# Shaping a nanobody against a beta/gamma crystallin

The target is a beta/gamma crystallin family protein from an unclassified Symploca: MSSIDSKLQELHTIPGVEDLSQENAATCSGGAITLYGLRNHRGANISFQGGAISNLNNLNFGDRASSIEITGNKPWRLWARPNFGGLSKIFLPGKYNLGIILNNNVESIARID

The starting binder is a 122-residue nanobody: QVQLQESGGGLVQAGGSLRLSCAASGTTLSINDVGWYRQAPGKERELVASILSSGDTDYADSVKGRFTISRDNAKNTVYLQMNSLKPEDTAVYYCAVDLNPYGSSDDDLDYWGQGTQVTVSS

Backbone model:
């Protein structure tokens, strides 16, 4: 029996609620970031399995993140402006409520490889 | 114990200028991210300017070109120079510090001042 099949089944049970791209990549290698619209990892959310998102407004999630979760072993950098501009913070894997600089102000993100 | 004290607010005519100060004790502002927020009546608190420990600054679009954030490390003080003020800049202004610049899971490391009122008459 494969636990991967069970995990993929769970991901398919929450299709398109907020964004069809959530939880659609492998969760066991480089890690992922999930942005949550409310603090304490609640509310509408969107997830990315790596790479970079230059403008979260194009996904209707700009300036909406209040908490984040980063899995795996790679840090992510979050910026207060689109196109990786302005103030930024680097987050190691873990769960966070965003602080004064980034709460409701994240517009771009990238995994640091 | 960390304490932040804002000052410099007041009543000013549209087009005028004010400089807000945020003096800190119990922490060193030059090694932390610091932001100026404002909250107008009936609105959510918004970040208008920030300065990172690296010295990088950022501004909300509504204040770019008019507001300048700076710090004086010898005085452990962060300033907000506000020029060309408009009635819509009327708000209580707060400074805040995040004592964990690499991200924190602990919100009680965020400290806020008591705020200073800025009122811009038309």
């Amino acid at each position: 029996m494969s636990s991967i099949d069970s995990k993929l089944q769970e991901l398919h049970t929450i299709p398109g609620v907020e964004d069809l791209s959530q939880e659609n990549a492998a969760t066991c290698s480089g890690g992922a970031i999930t942005l949550y619209g409310l603090r304490n990892h609640r509310g509408a959310n969107i997830s990315f399995q790596g790479g970079a998102i230059s403008n979260l407004n194009n996904l209707n999630f700009g300036d909406r993140a209040s908490s984040i979760e980063i899995t795996g072993n790679k840090p992510w950098r979050l910026w207060a402006r689109p196109n990786f501009g302005g103030l930024s913070k680097i987050f190691l894997p873990g769960k966070y409520n965003l602080g004064i600089i980034l709460n409701n102000n994240v517009e771009s993100i990238a995994r640091i490889d | 114990q960390v304490q932040l004290q804002e000052s410099g607010g007041g009543l000013v005519q549209a087009g005028g200028s004010l400089r807000l100060s945020c003096a800190a004790s119990g922490t060193t502002l030059s090694i932390n991210d610091v932001g100026w927020y404002r909250q107008a009546p009936g609105k959510e608190r918004e970040l208008v300017a920030s300065i990172l420990s690296s010295g990088d600054t950022d501004y909300a679009d509504s204040v770019k070109g008019r507001f300048t954030i700076s710090r004086d490390n010898a005085k452990n003080t962060v300033y907000l120079q506000m020029n060309s003020l408009k009635p819509e800049d009327t708000a209580v202004y707060y400074c805040a510090v995040d004592l964990n610049p690499y991200g924190s899971s602990d919100d009680d490391l965020d400290y806020w001042g008591q705020g200073t009122q800025v009122t811009v008459s038309s």

The site combines target strand residues, including Lys89, Ile90 and Tyr96, with loops bearing Arg39, Leu87, Ile100 and Ile101. The nanobody meets it with its framework and three binding loops, CDR1 to CDR3. Numbering is sequential along each chain, without an antibody scheme.

Every structure and binding effect here is computed, not measured. Each variant makes one substitution in the working design, the best binder so far, and is compared with it.

## CDR3 and CDR1 near target Tyr96, Ile100 and Ile101

Problem: Binder Ser104 grazes target Phe91, Tyr96 and Asn97. What's tryptophan in its place likely to do to binding?

Solution: Likely diminish it, by prediction. No reliable bound arrangement emerges, perhaps because there is little room for bulk.

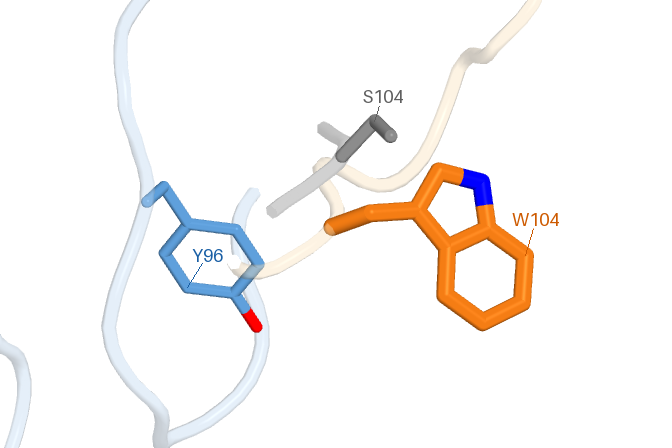
Tryptophan (orange) in place of binder Ser104 (gray), beside target Tyr96 (blue). Throughout, dashed lines are the polar contacts of just the one model drawn; the text follows the consensus of the predictions, so the two can differ.

Problem: Binder Ala96 rests against target Ile100. In your view, is threonine in place of Ala96 a gain or a loss?

Solution: A predicted loss. The binder's placement becomes uncertain; a branched, polar side chain may fit poorly beside the isoleucine.

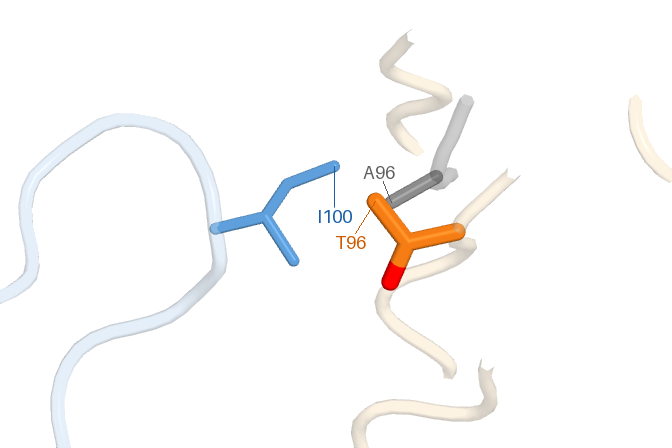
Threonine in place of binder Ala96, with target Ile100.

Problem: Binder Gly35 scarcely reaches target Ile100 and Ile101. Weaker or stronger: the binder with isoleucine in its place?

Solution: Far stronger, by prediction, and this becomes the working design. Ile35 nestles against target Leu87 and Ile101, plausibly filling a hydrophobic gap that glycine leaves empty. The binder also shifts. Its Ser105 and Asp106 gain hydrogen bonds to target Asn97's backbone, and Asp106 forms a salt bridge with target Arg39, while some contacts with target Ile100 disappear.

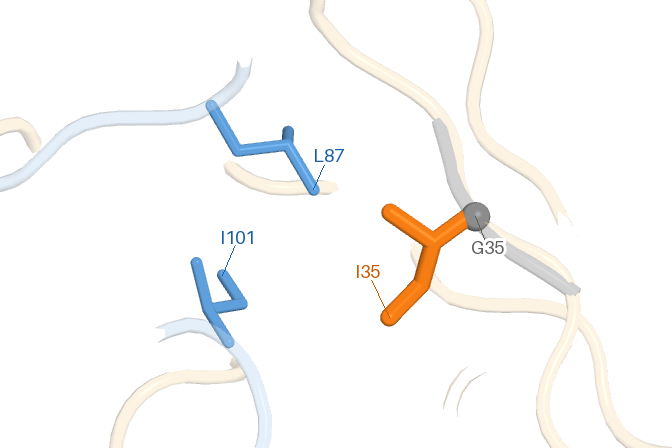
Isoleucine in place of binder Gly35, with target Leu87 and Ile101 and the old binder overlaid on the new pose.

## CDR3 along the target's strands

Problem: Binder Asn100 makes a backbone hydrogen bond with target Lys89. What's glutamate in place of Asn100 likely to do?

Solution: Likely diminish predicted binding. The bond survives, so the contacts leave this loss unexplained.

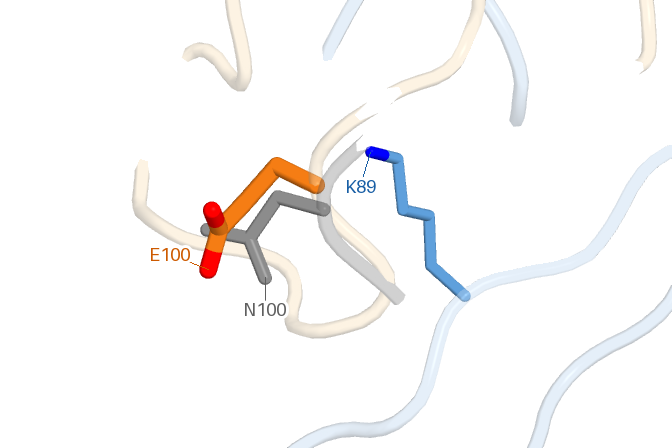
Glutamate in place of binder Asn100, with target Lys89.

Problem: Binder Tyr102 lies against target Ile90 and Leu92. Would you call glutamine in its place a gain or a loss?

Solution: A large predicted loss. Glutamine meets target Phe91 instead, and binder Arg45 leaves target Ile100. The two hydrophobic residues probably favor a broad ring over a slim amide.

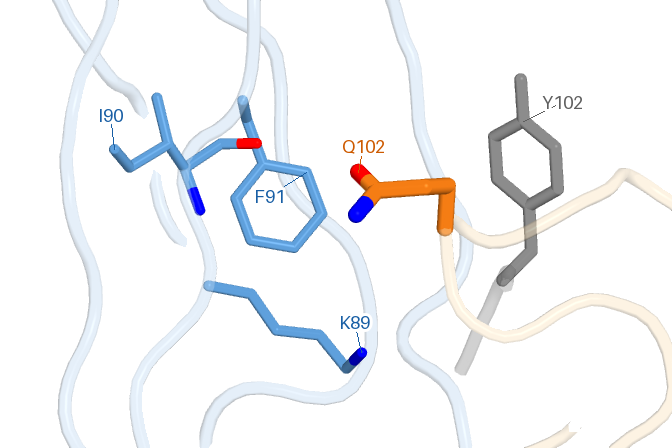
Glutamine in place of binder Tyr102, with target Lys89, Ile90 and Phe91 and the old binder overlaid on the new pose.

Problem: Binder Ser105 hydrogen-bonds to target Asn97's backbone. Weaker or stronger: the binder with tyrosine in place of Ser105?

Solution: Neither, by prediction, so serine stays. Tyrosine leans on target Tyr96, which may offset the lost hydrogen bond.

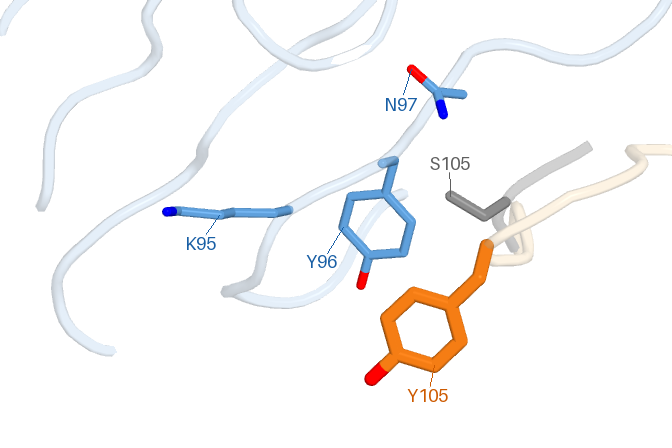
Tyrosine in place of binder Ser105, with target Lys95, Tyr96 and Asn97.

Problem: Binder Ser104 still only brushes target Phe91, Tyr96 and Asn97. What's isoleucine in its place likely to do?

Solution: Likely diminish predicted binding sharply. As with tryptophan, no dependable complex emerges, suggesting that the loop needs something small or polar here.

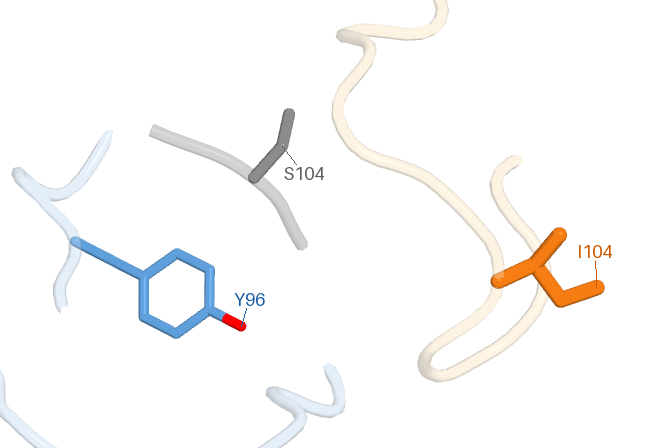
Isoleucine in place of binder Ser104, overlaid on the earlier pose beside target Tyr96.

Problem: Binder Gly103 bonds backbone to backbone with target Ile90. Is threonine in place of Gly103 a gain or a loss?

Solution: A large predicted loss. Threonine keeps that hydrogen bond and touches target Lys89 and Phe91, while binder Pro101 meets Ile90. However, binder Ser105 and Asp106 lose their bonds to target Asn97. Glycine may permit a bend that seats the rest of the loop.

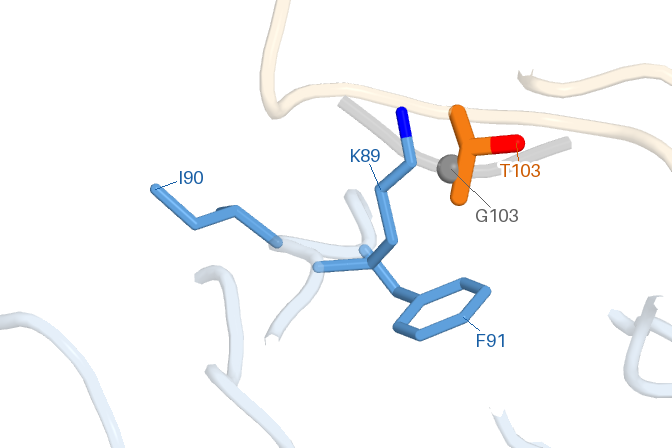
Threonine in place of binder Gly103, with target Lys89, Ile90 and Phe91.

Problem: Binder Tyr102 covers target Ile90 and Leu92. Weaker or stronger: the binder with tryptophan in its place?

Solution: Neither, as modelled, so tyrosine stays. Tryptophan covers the same pair, suggesting that either aromatic serves. Binder Asp98 also gains contact with target Ile101.

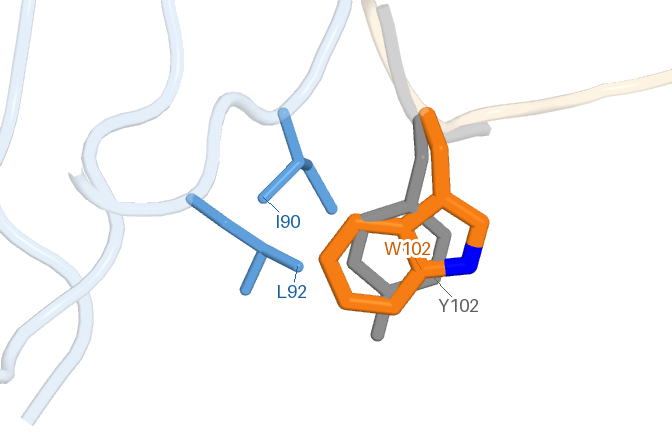
Tryptophan in place of binder Tyr102, with target Ile90 and Leu92.

Problem: What's glutamate in place of binder Tyr102, the partner of target Ile90 and Leu92, likely to do?

Solution: Likely diminish predicted binding greatly. The binder sits differently, with glutamate touching target Phe91 and forming a salt bridge with target Lys89. That charge pair apparently cannot replace aromatic packing.

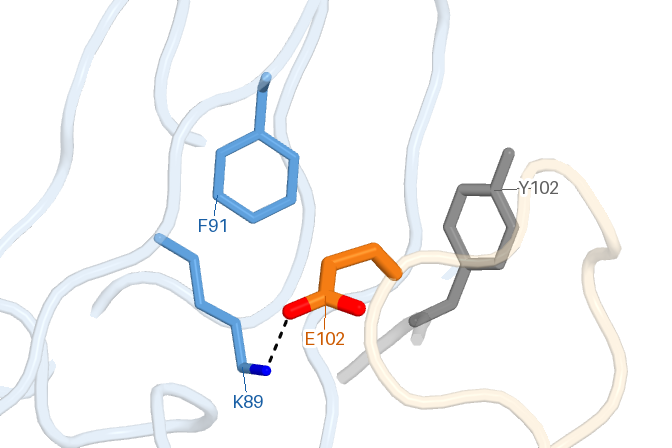
Glutamate in place of binder Tyr102, with target Lys89 and Phe91 and the old binder overlaid on the new pose.

Problem: Binder Asp106 has a salt bridge to target Arg39 and a backbone hydrogen bond to target Asn97. Would you judge glutamate in its place a gain or a loss?

Solution: A large predicted loss. The binder has no trustworthy placement. Since charge is unchanged, the extra length is the probable cause.

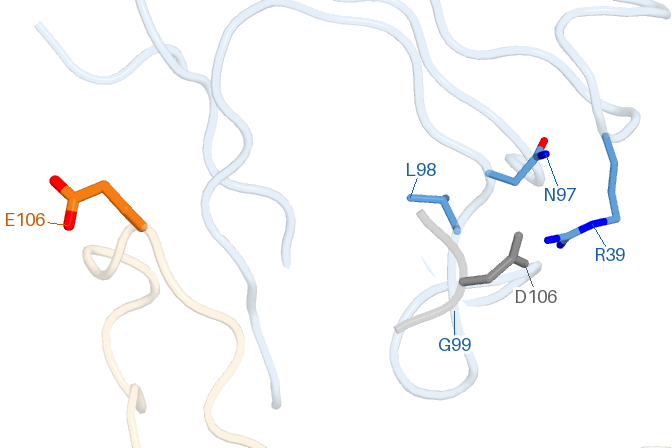
Glutamate in place of binder Asp106, overlaid on the earlier pose with target Arg39, Asn97, Leu98 and Gly99.

## Around target Leu87 and Lys89

Problem: Binder Leu52, in CDR2, sits against target Gly86 and Leu87. Weaker or stronger: the binder with histidine in its place?

Solution: Weaker, by prediction. Histidine keeps only Gly86, although binder Asp98 reaches target Ile101. A flat ring may suit this surface less well than leucine's branched chain.

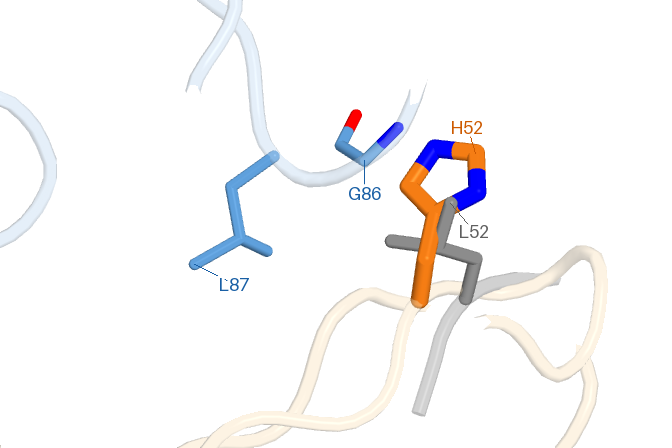
Histidine in place of binder Leu52, with target Gly86 and Leu87.

Problem: Binder Asp33, in CDR1, touches target Leu87. What's glutamate in place of Asp33 likely to do?

Solution: Likely nothing to predicted binding, so aspartate stays. Glutamate keeps the contact, and binder Asp98 again meets target Ile101. With no salt bridge to align, length may matter little.

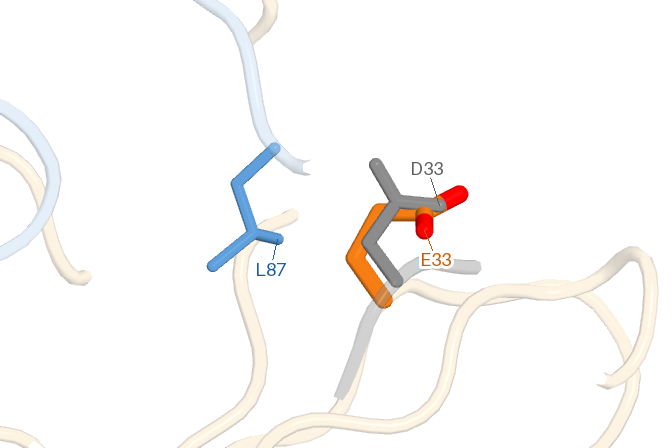
Glutamate in place of binder Asp33, with target Leu87.

Problem: Binder Asn100 retains its backbone hydrogen bond with target Lys89. Is leucine in place of Asn100 a gain or a loss?

Solution: A large predicted loss. No convincing complex forms. Taken with the glutamate result, this hints that a compact, neutral, polar residue supports the loop.

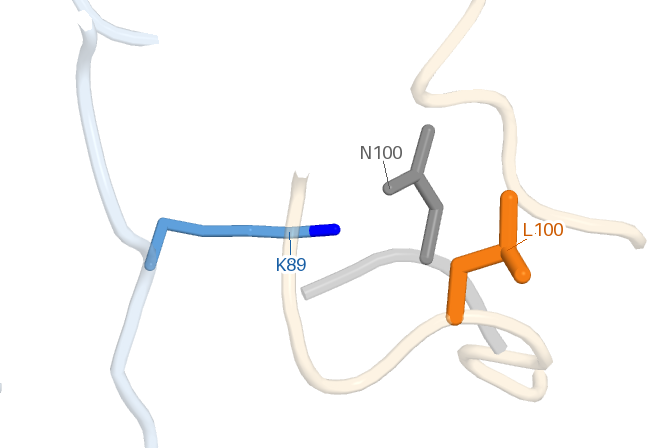
Leucine in place of binder Asn100, overlaid on the earlier pose beside target Lys89.

Problem: Binder Leu52 contacts target Gly86 and Leu87. Weaker or stronger: the binder with tyrosine in its place?

Solution: Weaker, as modelled. Both contacts persist and so cannot explain the loss; as with histidine, a ring may be a poorer shape.

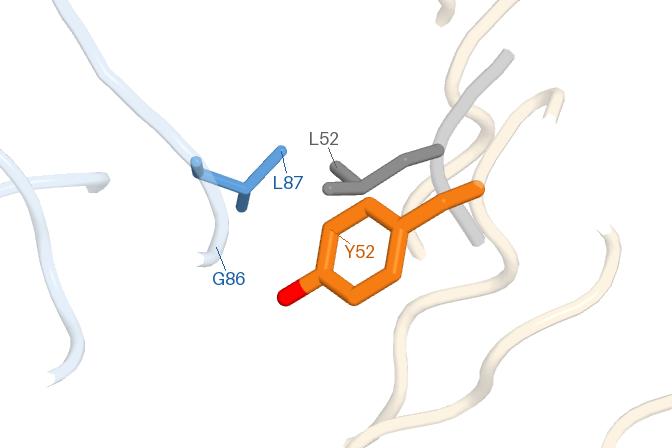
Tyrosine in place of binder Leu52, with target Gly86 and Leu87.

Problem: Binder Asp98, in CDR3, forms a salt bridge with target Lys89. What's threonine in place of Asp98 likely to do?

Solution: Likely enhance predicted binding, and threonine joins Ile35 in the working design. It hydrogen-bonds to Lys89 and presses against target Ile101. Its hydroxyl and methyl groups may suit this partly hydrophobic spot better than a charge, since aspartate reaches Ile101 in other variants without an overall gain.

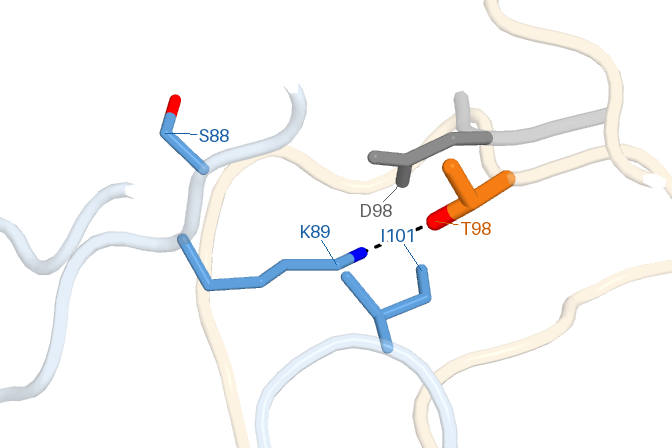
Threonine in place of binder Asp98, with target Ser88, Lys89 and Ile101.

## CDR3 beside target Asn97

Problem: Binder Ser105 still hydrogen-bonds to target Asn97's backbone. In your view, is proline in place of Ser105 a gain or a loss?

Solution: A predicted loss. Like tyrosine, proline trades that bond for contact with target Tyr96. Here, though, binder Asp106 also loses target Arg39 and Asn97, while binder Asp108 gains packing against target Lys89 but drops its bond to target Ile101. Proline's rigidity probably distorts the loop.

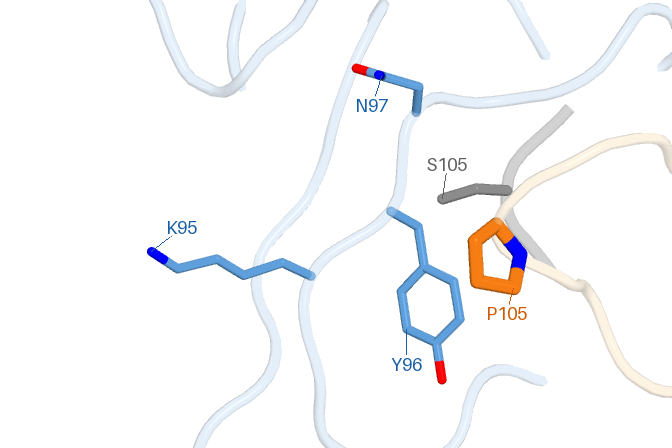
Proline in place of binder Ser105, with target Lys95, Tyr96 and Asn97.

## The whole interface

The best design has isoleucine in place of Gly35 and threonine in place of Asp98. Its interface is confidently modelled, and it is predicted to bind far better than the starting nanobody.

Its sequence is: QVQLQESGGGLVQAGGSLRLSCAASGTTLSINDVIWYRQAPGKERELVASILSSGDTDYADSVKGRFTISRDNAKNTVYLQMNSLKPEDTAVYYCAVTLNPYGSSDDDLDYWGQGTQVTVSS

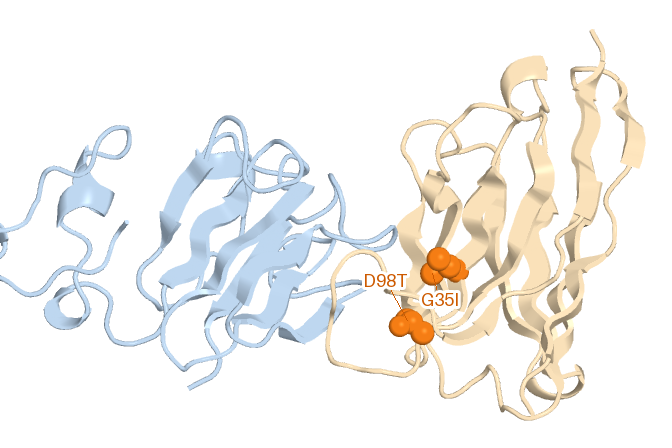
The final complex, with the target pale blue, the binder pale orange and the substituted side chains as orange spheres.

The predictions favor hydrophobic cover for target Leu87, Ile100 and Ile101. Binder Ile35 and Leu52 supply branched aliphatic chains at Leu87, while binder Tyr37 and Leu109 meet Ile100. Between target Lys89 and Ile101, they prefer threonine to aspartate at binder position 98.

They also favor a CDR3 shaped to hydrogen-bond with the backbone of target Ile90 and Asn97. On the binder, that means keeping Asn100, an aromatic at 102, flexible Gly103, small Ser104, and short, acidic Asp106 facing target Arg39. Binder position 33 tolerates glutamate, and 105 tolerates tyrosine.

The predictions discourage rings at binder position 52, threonine at 96, bulk at 103 or 104, proline at 105 and a longer acid at 106. New contacts appear most useful when they leave the loop's backbone pairing intact.